# Reading an antibody interface with a DUF6973 protein

The starting design was an antibody Fv set against a largely helical face of a DUF6973 domain-containing protein from Neisseriaceae. All structures and binding outcomes here were computed, and none was measured.

Target sequence: MKFALRHPRIAIAIGSVHKDPGSTLEPNISTITSTFQLNLFPNSEFGGEGGVGNAFRHVLWQAIITREFGKDIAVKVGNSHESGEKINYSIKRNLSLDKADEMIDQLNNEIGREIALNTNRLNTKELVGLILETYKNNGFYQAERNSNGNYDVVRKRLSEKDYQNTSNILIHLDNTGAGFKIQQRRKQIRAQISARQWRR

Starting design: VH: EVQLVQSGAEVKKPGESLKISCKGSGYTSRSLWIGWVRQMPGKGLEWMGIIDPYNGDTRYSPSFQGQVTISADKSITTAYLQWSSLKASDTAMYYCAYMMFTPIANSMDLWGQGTLVTVSS VL: DIVMTQTPLSSPVTLGQPASISCRSSQSLLYSERYVLLSWLQQRPGQPPRLLIYEADTRASGVPDRFSGSGAGTDFTLKISRVEAEDVGVYYCMQNKQEPLTFGGGTKVEIK

Numbering runs sequentially along each chain, without an antibody scheme. CDR-H3 lay across the middle of the site, where heavy-chain I104 rested against target E110, I111 and E114 and made a backbone hydrogen bond to target R155. Heavy-chain D109 formed a salt bridge with target R157, while heavy-chain Y27 and S29 hydrogen-bonded to target E133.

In CDR-L1, light-chain Y31 and S32 hydrogen-bonded to target E114 and E110, respectively. Light-chain E55, in CDR-L2, paired with target R155 and hydrogen-bonded to target Y141. Each mutant was built on and compared with the incumbent, the best design up to that point.

## 1. Heavy-chain Y98->F, M100->G and F101->I

The modelled interface improved with these three CDR-H3 substitutions, and all were carried forward. Heavy-chain position 98 made no lasting target contact with either ring. Glycine at 100 gave up most of methionine's contact with target N138, while the change at 101 exchanged target N118 for I115. An aliphatic side chain meeting a target isoleucine is a plausible gain, but the contributions could not be separated.

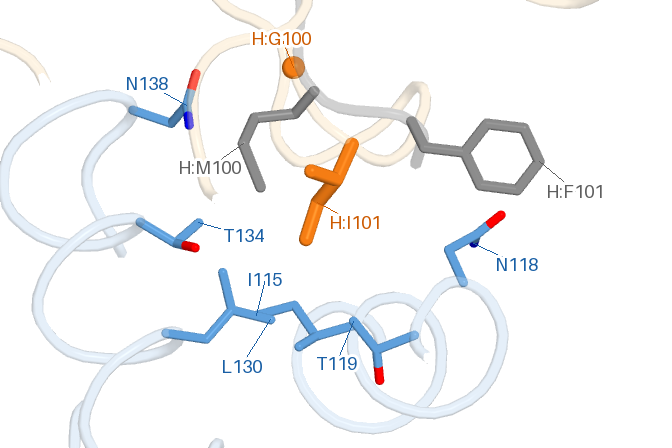
Heavy-chain F101->I and M100->G are shown with old side chains in gray, new ones in orange, and target residues including I115, N118 and N138 in blue. Throughout, dashed lines are the polar contacts of just the one model drawn; some don't hold up in repeat predictions, and the text doesn't count them.

## 2. Heavy-chain T28->S and light-chain Y35->F

This mutant came out ahead in the prediction and became the incumbent. Heavy-chain position 28, in CDR-H1, only grazed target E133 before and after. In CDR-L1, removing the hydroxyl at position 35 cost a hydrogen bond to the backbone of target L107, but the ring stayed against target L107, E110 and Y141. That bond appeared dispensable, although the contacts did not explain the gain.

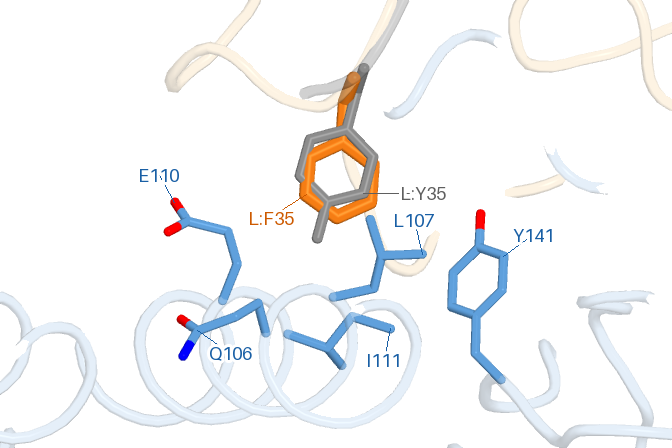
Light-chain Y35->F is shown among target Q106, L107, E110, I111 and Y141.

## 3. Heavy-chain R30->K and S31->G, light-chain Y31->T

Together these substitutions were predicted to weaken binding greatly, so the incumbent stayed. The two CDR-H1 residues had made only glancing contacts around target E133, whereas light-chain Y31 had both leaned on and hydrogen-bonded to target E114. The mutant could not be placed reliably. I suspected the loss of the tyrosine, since threonine has far less reach, but that substitution was never tested alone.

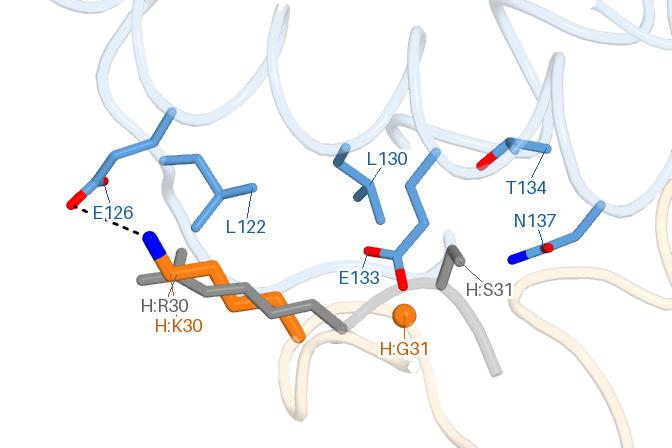
Heavy-chain R30->K and S31->G appear with target L122, E126, L130 and E133.

## 4. Heavy-chain I104->Y

The modelled interface deteriorated sharply with this single substitution, and it was dropped. The isoleucine had fitted against target E110, I111 and E114 while its backbone bonded to target R155. With tyrosine, no dependable binding geometry emerged. The longer, rigid ring probably could not fit beside the helix without displacing CDR-H3 and its backbone bond.

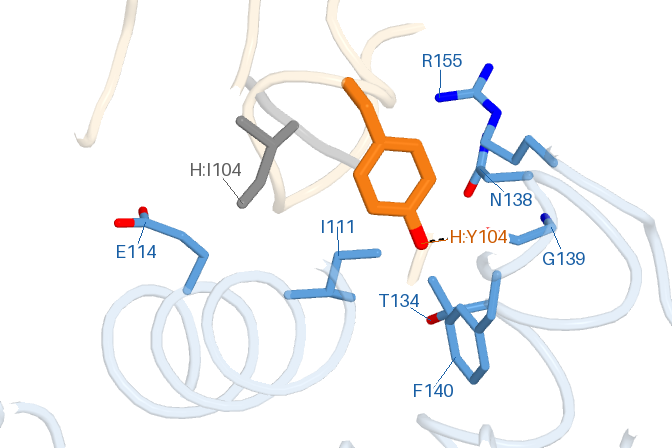
Heavy-chain I104->Y is drawn with target I111, E114, F140 and R155.

## 5. Heavy-chain R30->T, light-chain Y31->M and S32->G

This combination fell far behind in the prediction and was set aside. Heavy-chain R30 had been peripheral, but light-chain Y31 and S32 had offered hydroxyls to target E114 and E110. Neither methionine nor glycine can replace those side-chain hydrogen bonds. Their loss was a reasonable explanation, though the mutant's placement was too uncertain to reveal new contacts.

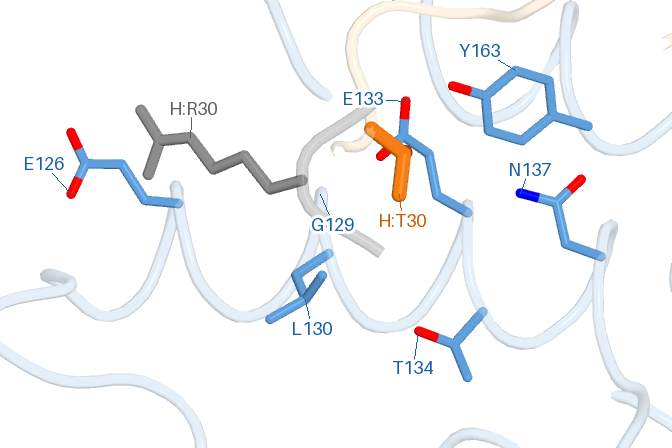
Heavy-chain R30->T is shown near target E126, L130 and E133, with the mutant laid onto the earlier design's pose.

## 6. Heavy-chain T102->I

Predicted binding was essentially unchanged by this substitution, and the incumbent kept its threonine. That CDR-H3 residue had touched target E114 and I115, and isoleucine added N118. Elsewhere, heavy-chain S28 gained a hydrogen bond to target E133, but heavy-chain I104 lost contact with target E110 and E114. The gains and losses may have cancelled.

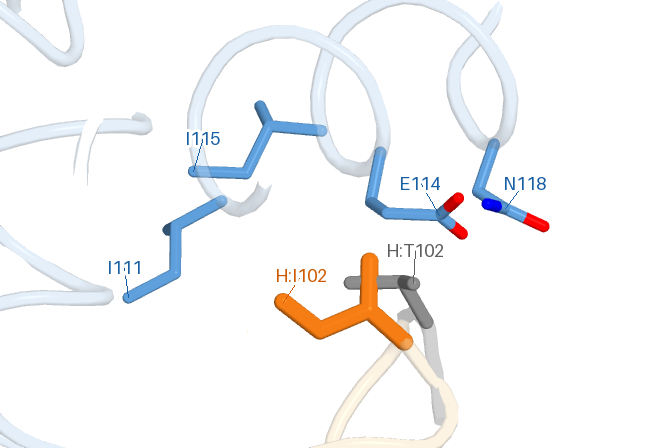
Heavy-chain T102->I appears beside target I111, E114, I115 and N118.

## 7. Heavy-chain A105->N

Asparagine at this CDR-H3 position came out behind in the prediction and was not kept. It preserved alanine's backbone hydrogen bond to target N138, lay against target T134 and N138, and added a hydrogen bond to target R155. However, heavy-chain I101 lost its contact with target I115. That loss, or the cost of stripping water from an amide, may have outweighed the added interactions.

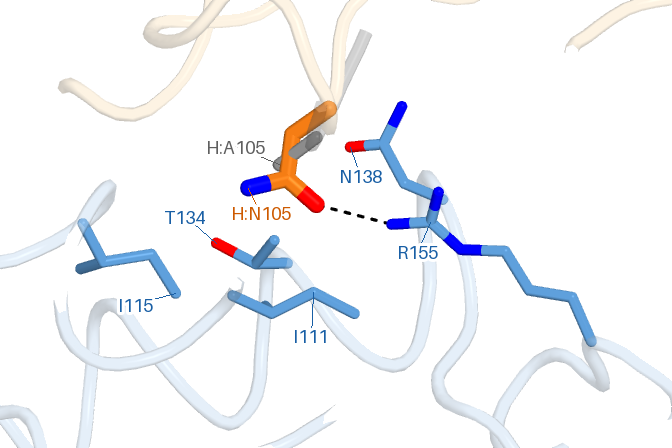
Heavy-chain A105->N is shown with target I111, I115, T134, N138 and R155.

## 8. Heavy-chain R30->W and L32->K, light-chain S32->H

The modelled interface deteriorated severely in this mutant, leaving the incumbent in place. In CDR-H1, R30 had only brushed the target, while L32 had rested against target N137. Light-chain S32 had hydrogen-bonded to target E110. Added bulk or the relocated positive charge could have disturbed these loops, but without a trustworthy pose the cause stayed unresolved.

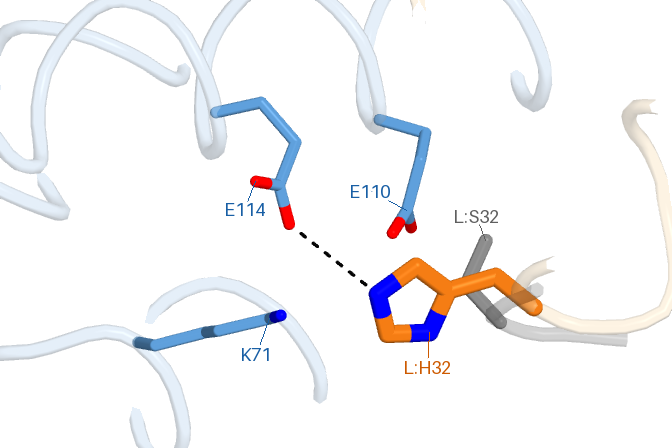
Light-chain S32->H is drawn with target K71, E110 and E114.

## 9. Heavy-chain A105->L

Leucine here was predicted to strengthen binding and was carried forward. Alanine's backbone bond to target N138 gave way to close contact with target I111, N138 and R155. Heavy-chain S107 gained a hydrogen bond to target R155, light-chain Y54 to that residue's backbone, and heavy-chain S28 to target E133, although heavy-chain I101 left target L130. Leucine and asparagine have similar shapes, so their opposite outcomes suggested a preference for nonpolar bulk.

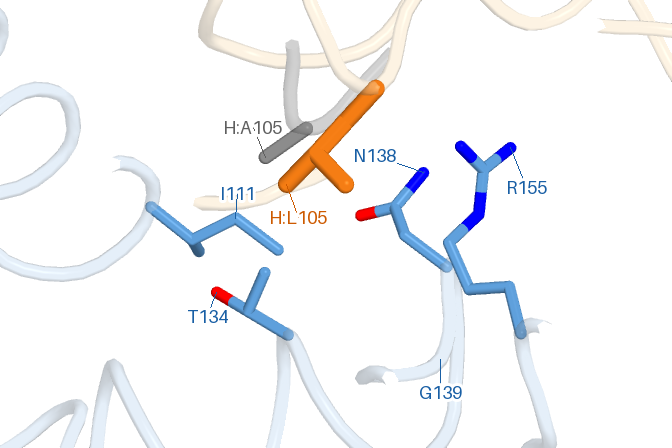
Heavy-chain A105->L appears among target I111, T134, N138, G139 and R155.

## 10. Heavy-chain L105->W and light-chain R34->Y

With this pair the modelled interface improved, and both substitutions joined the incumbent. Tryptophan kept leucine's partners, extended to target I115, T134 and F140, and hydrogen-bonded to the backbone of target G139.

Light-chain R34 had touched target Y89 and Q106 and bonded to target N79, but sat close to the positive target R113. Tyrosine gave up that bond, removed the like-charge pairing and added contact with target L107 and E110. Fuller packing, relief of repulsion or both could have produced the gain.

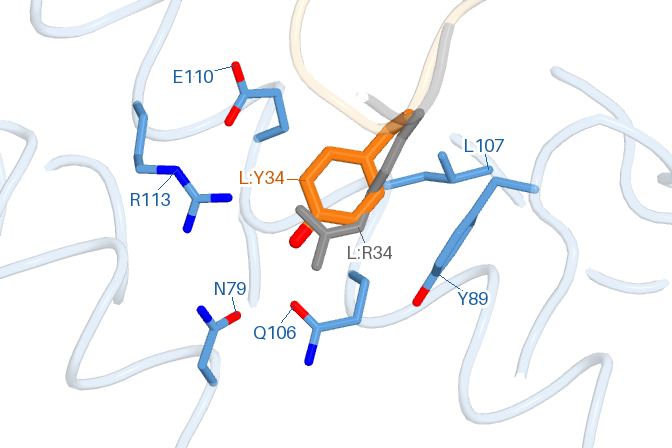
Light-chain R34->Y is shown with target N79, Y89, Q106, L107, E110 and R113.

## 11. Heavy-chain S31->K and light-chain S32->Y

These substitutions were predicted to weaken binding drastically, and neither was retained. Heavy-chain S31 had by then settled against target E133 and T134, with a hydrogen bond to target N137, and light-chain S32 had lain against target E110. The mutant yielded no convincing complex. One or both serines probably occupied spaces too tight for a large replacement.

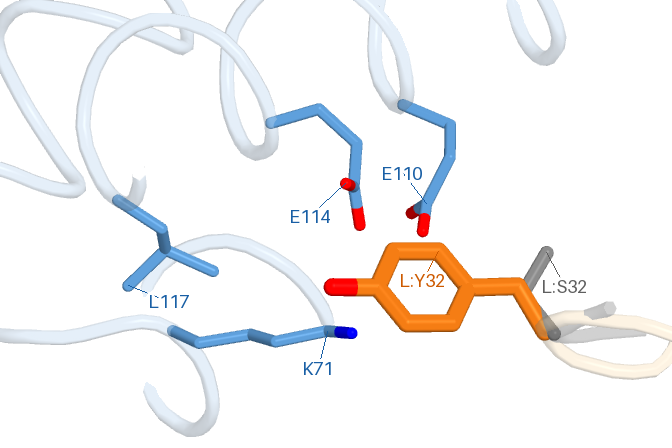
Light-chain S32->Y is shown near target K71, E110, E114 and L117, with the mutant superimposed on the earlier design's pose.

## 12. Heavy-chain D109->F

This mutant came out behind in the prediction, so aspartate stayed. Its salt bridge from CDR-H3 to target R157 was replaced by faint contacts with target N137, N138 and R157. Light-chain Y34 and E55 also lost packing against target Q106 and Y141, respectively. A loosely seated ring was apparently a poor exchange for a complementary charge.

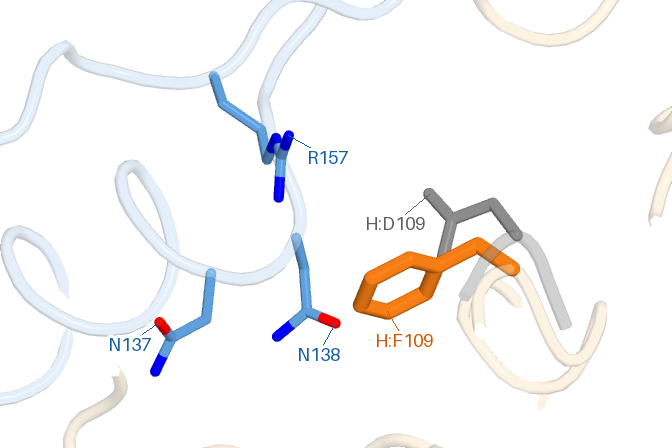
Heavy-chain D109->F is drawn beside target N137, N138 and R157.

## 13. Heavy-chain G100->F and light-chain F35->W

The pair finished far behind in the prediction and was discarded. Heavy-chain G100 had scarcely reached target N138, while light-chain F35 had nestled against target L107, E110 and Y141. No reliable arrangement was found for the mutant. Phenylalanine may have distorted CDR-H3, or tryptophan may have overfilled the CDR-L1 contact.

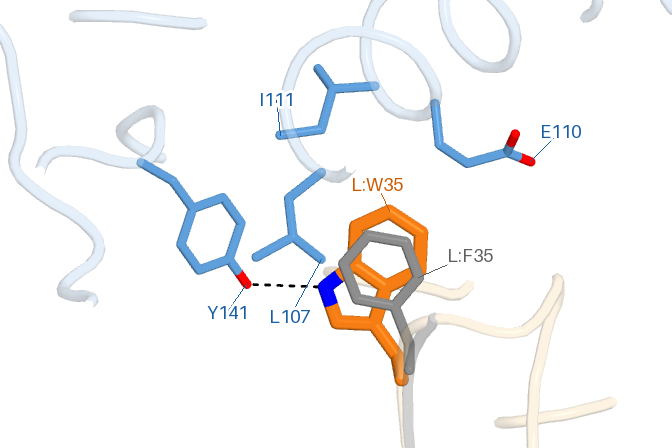
Light-chain F35->W appears with target L107, E110, I111 and Y141.

## 14. Heavy-chain T102->I

On the current incumbent, this substitution improved the modelled interface and was kept. Threonine had touched only target E114, and isoleucine again added N118. Heavy-chain I101 regained target L130, while light-chain Y54 lost its hydrogen bond to the backbone of target R155. Unlike in mutant 6, heavy-chain I104 gave up no contacts in the exchange. The intervening substitutions, perhaps nearby heavy-chain W105, may have seated the loop to suit isoleucine.

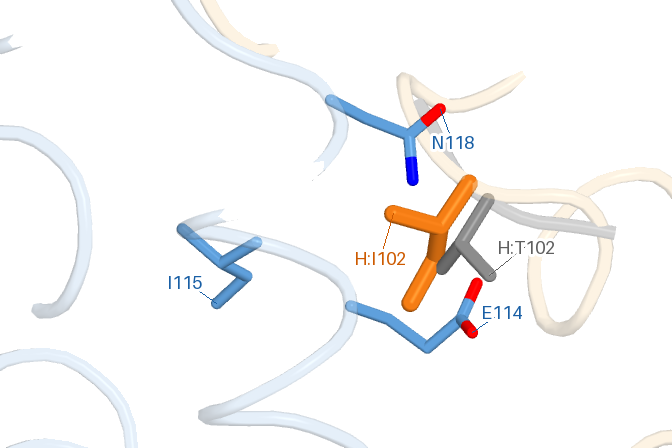
Heavy-chain T102->I is shown beside target E114, I115 and N118.

## The resulting design and what the target favors

Mutant 14 was the best overall and stood far ahead of the start in the prediction, with a confidently modelled interface. It carried heavy-chain T28->S, Y98->F, M100->G, F101->I, T102->I and A105->W, plus light-chain R34->Y and Y35->F.

Final design: VH: EVQLVQSGAEVKKPGESLKISCKGSGYSSRSLWIGWVRQMPGKGLEWMGIIDPYNGDTRYSPSFQGQVTISADKSITTAYLQWSSLKASDTAMYYCAFMGIIPIWNSMDLWGQGTLVTVSS VL: DIVMTQTPLSSPVTLGQPASISCRSSQSLLYSEYFVLLSWLQQRPGQPPRLLIYEADTRASGVPDRFSGSGAGTDFTLKISRVEAEDVGVYYCMQNKQEPLTFGGGTKVEIK

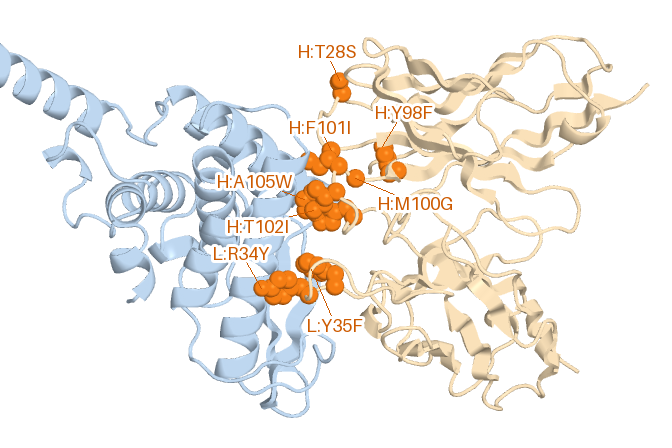
The whole final complex is shown with the target in pale blue, the binder in pale orange and side chains that differ from the start as orange spheres.

The predictions favored a hydrophobic CDR-H3 centre. That meant isoleucine at heavy-chain 104 and a large, mostly nonpolar residue at 105, facing target I111, N138 and R155. Isoleucine at heavy-chain 102 helped only in the later background. Light-chain Y34 and F35 supplied aromatic cover for target L107 and E110, though each arrived alongside another substitution.

Around that centre, the favored designs kept polar partners: light-chain Y31 and S32 for target E114 and E110, heavy-chain S29 and S31 for target E133 and N137, and acidic light-chain E55 and heavy-chain D109 for target R155 and R157.

The predictions argued directly against tyrosine at heavy-chain 104, asparagine at 105 and phenylalanine at 109. On the less certain evidence of combined substitutions, they also discouraged replacing light-chain Y31 or placing bulky side chains at heavy-chain 31 and light-chain 32, phenylalanine at heavy-chain 100, or tryptophan at light-chain 35.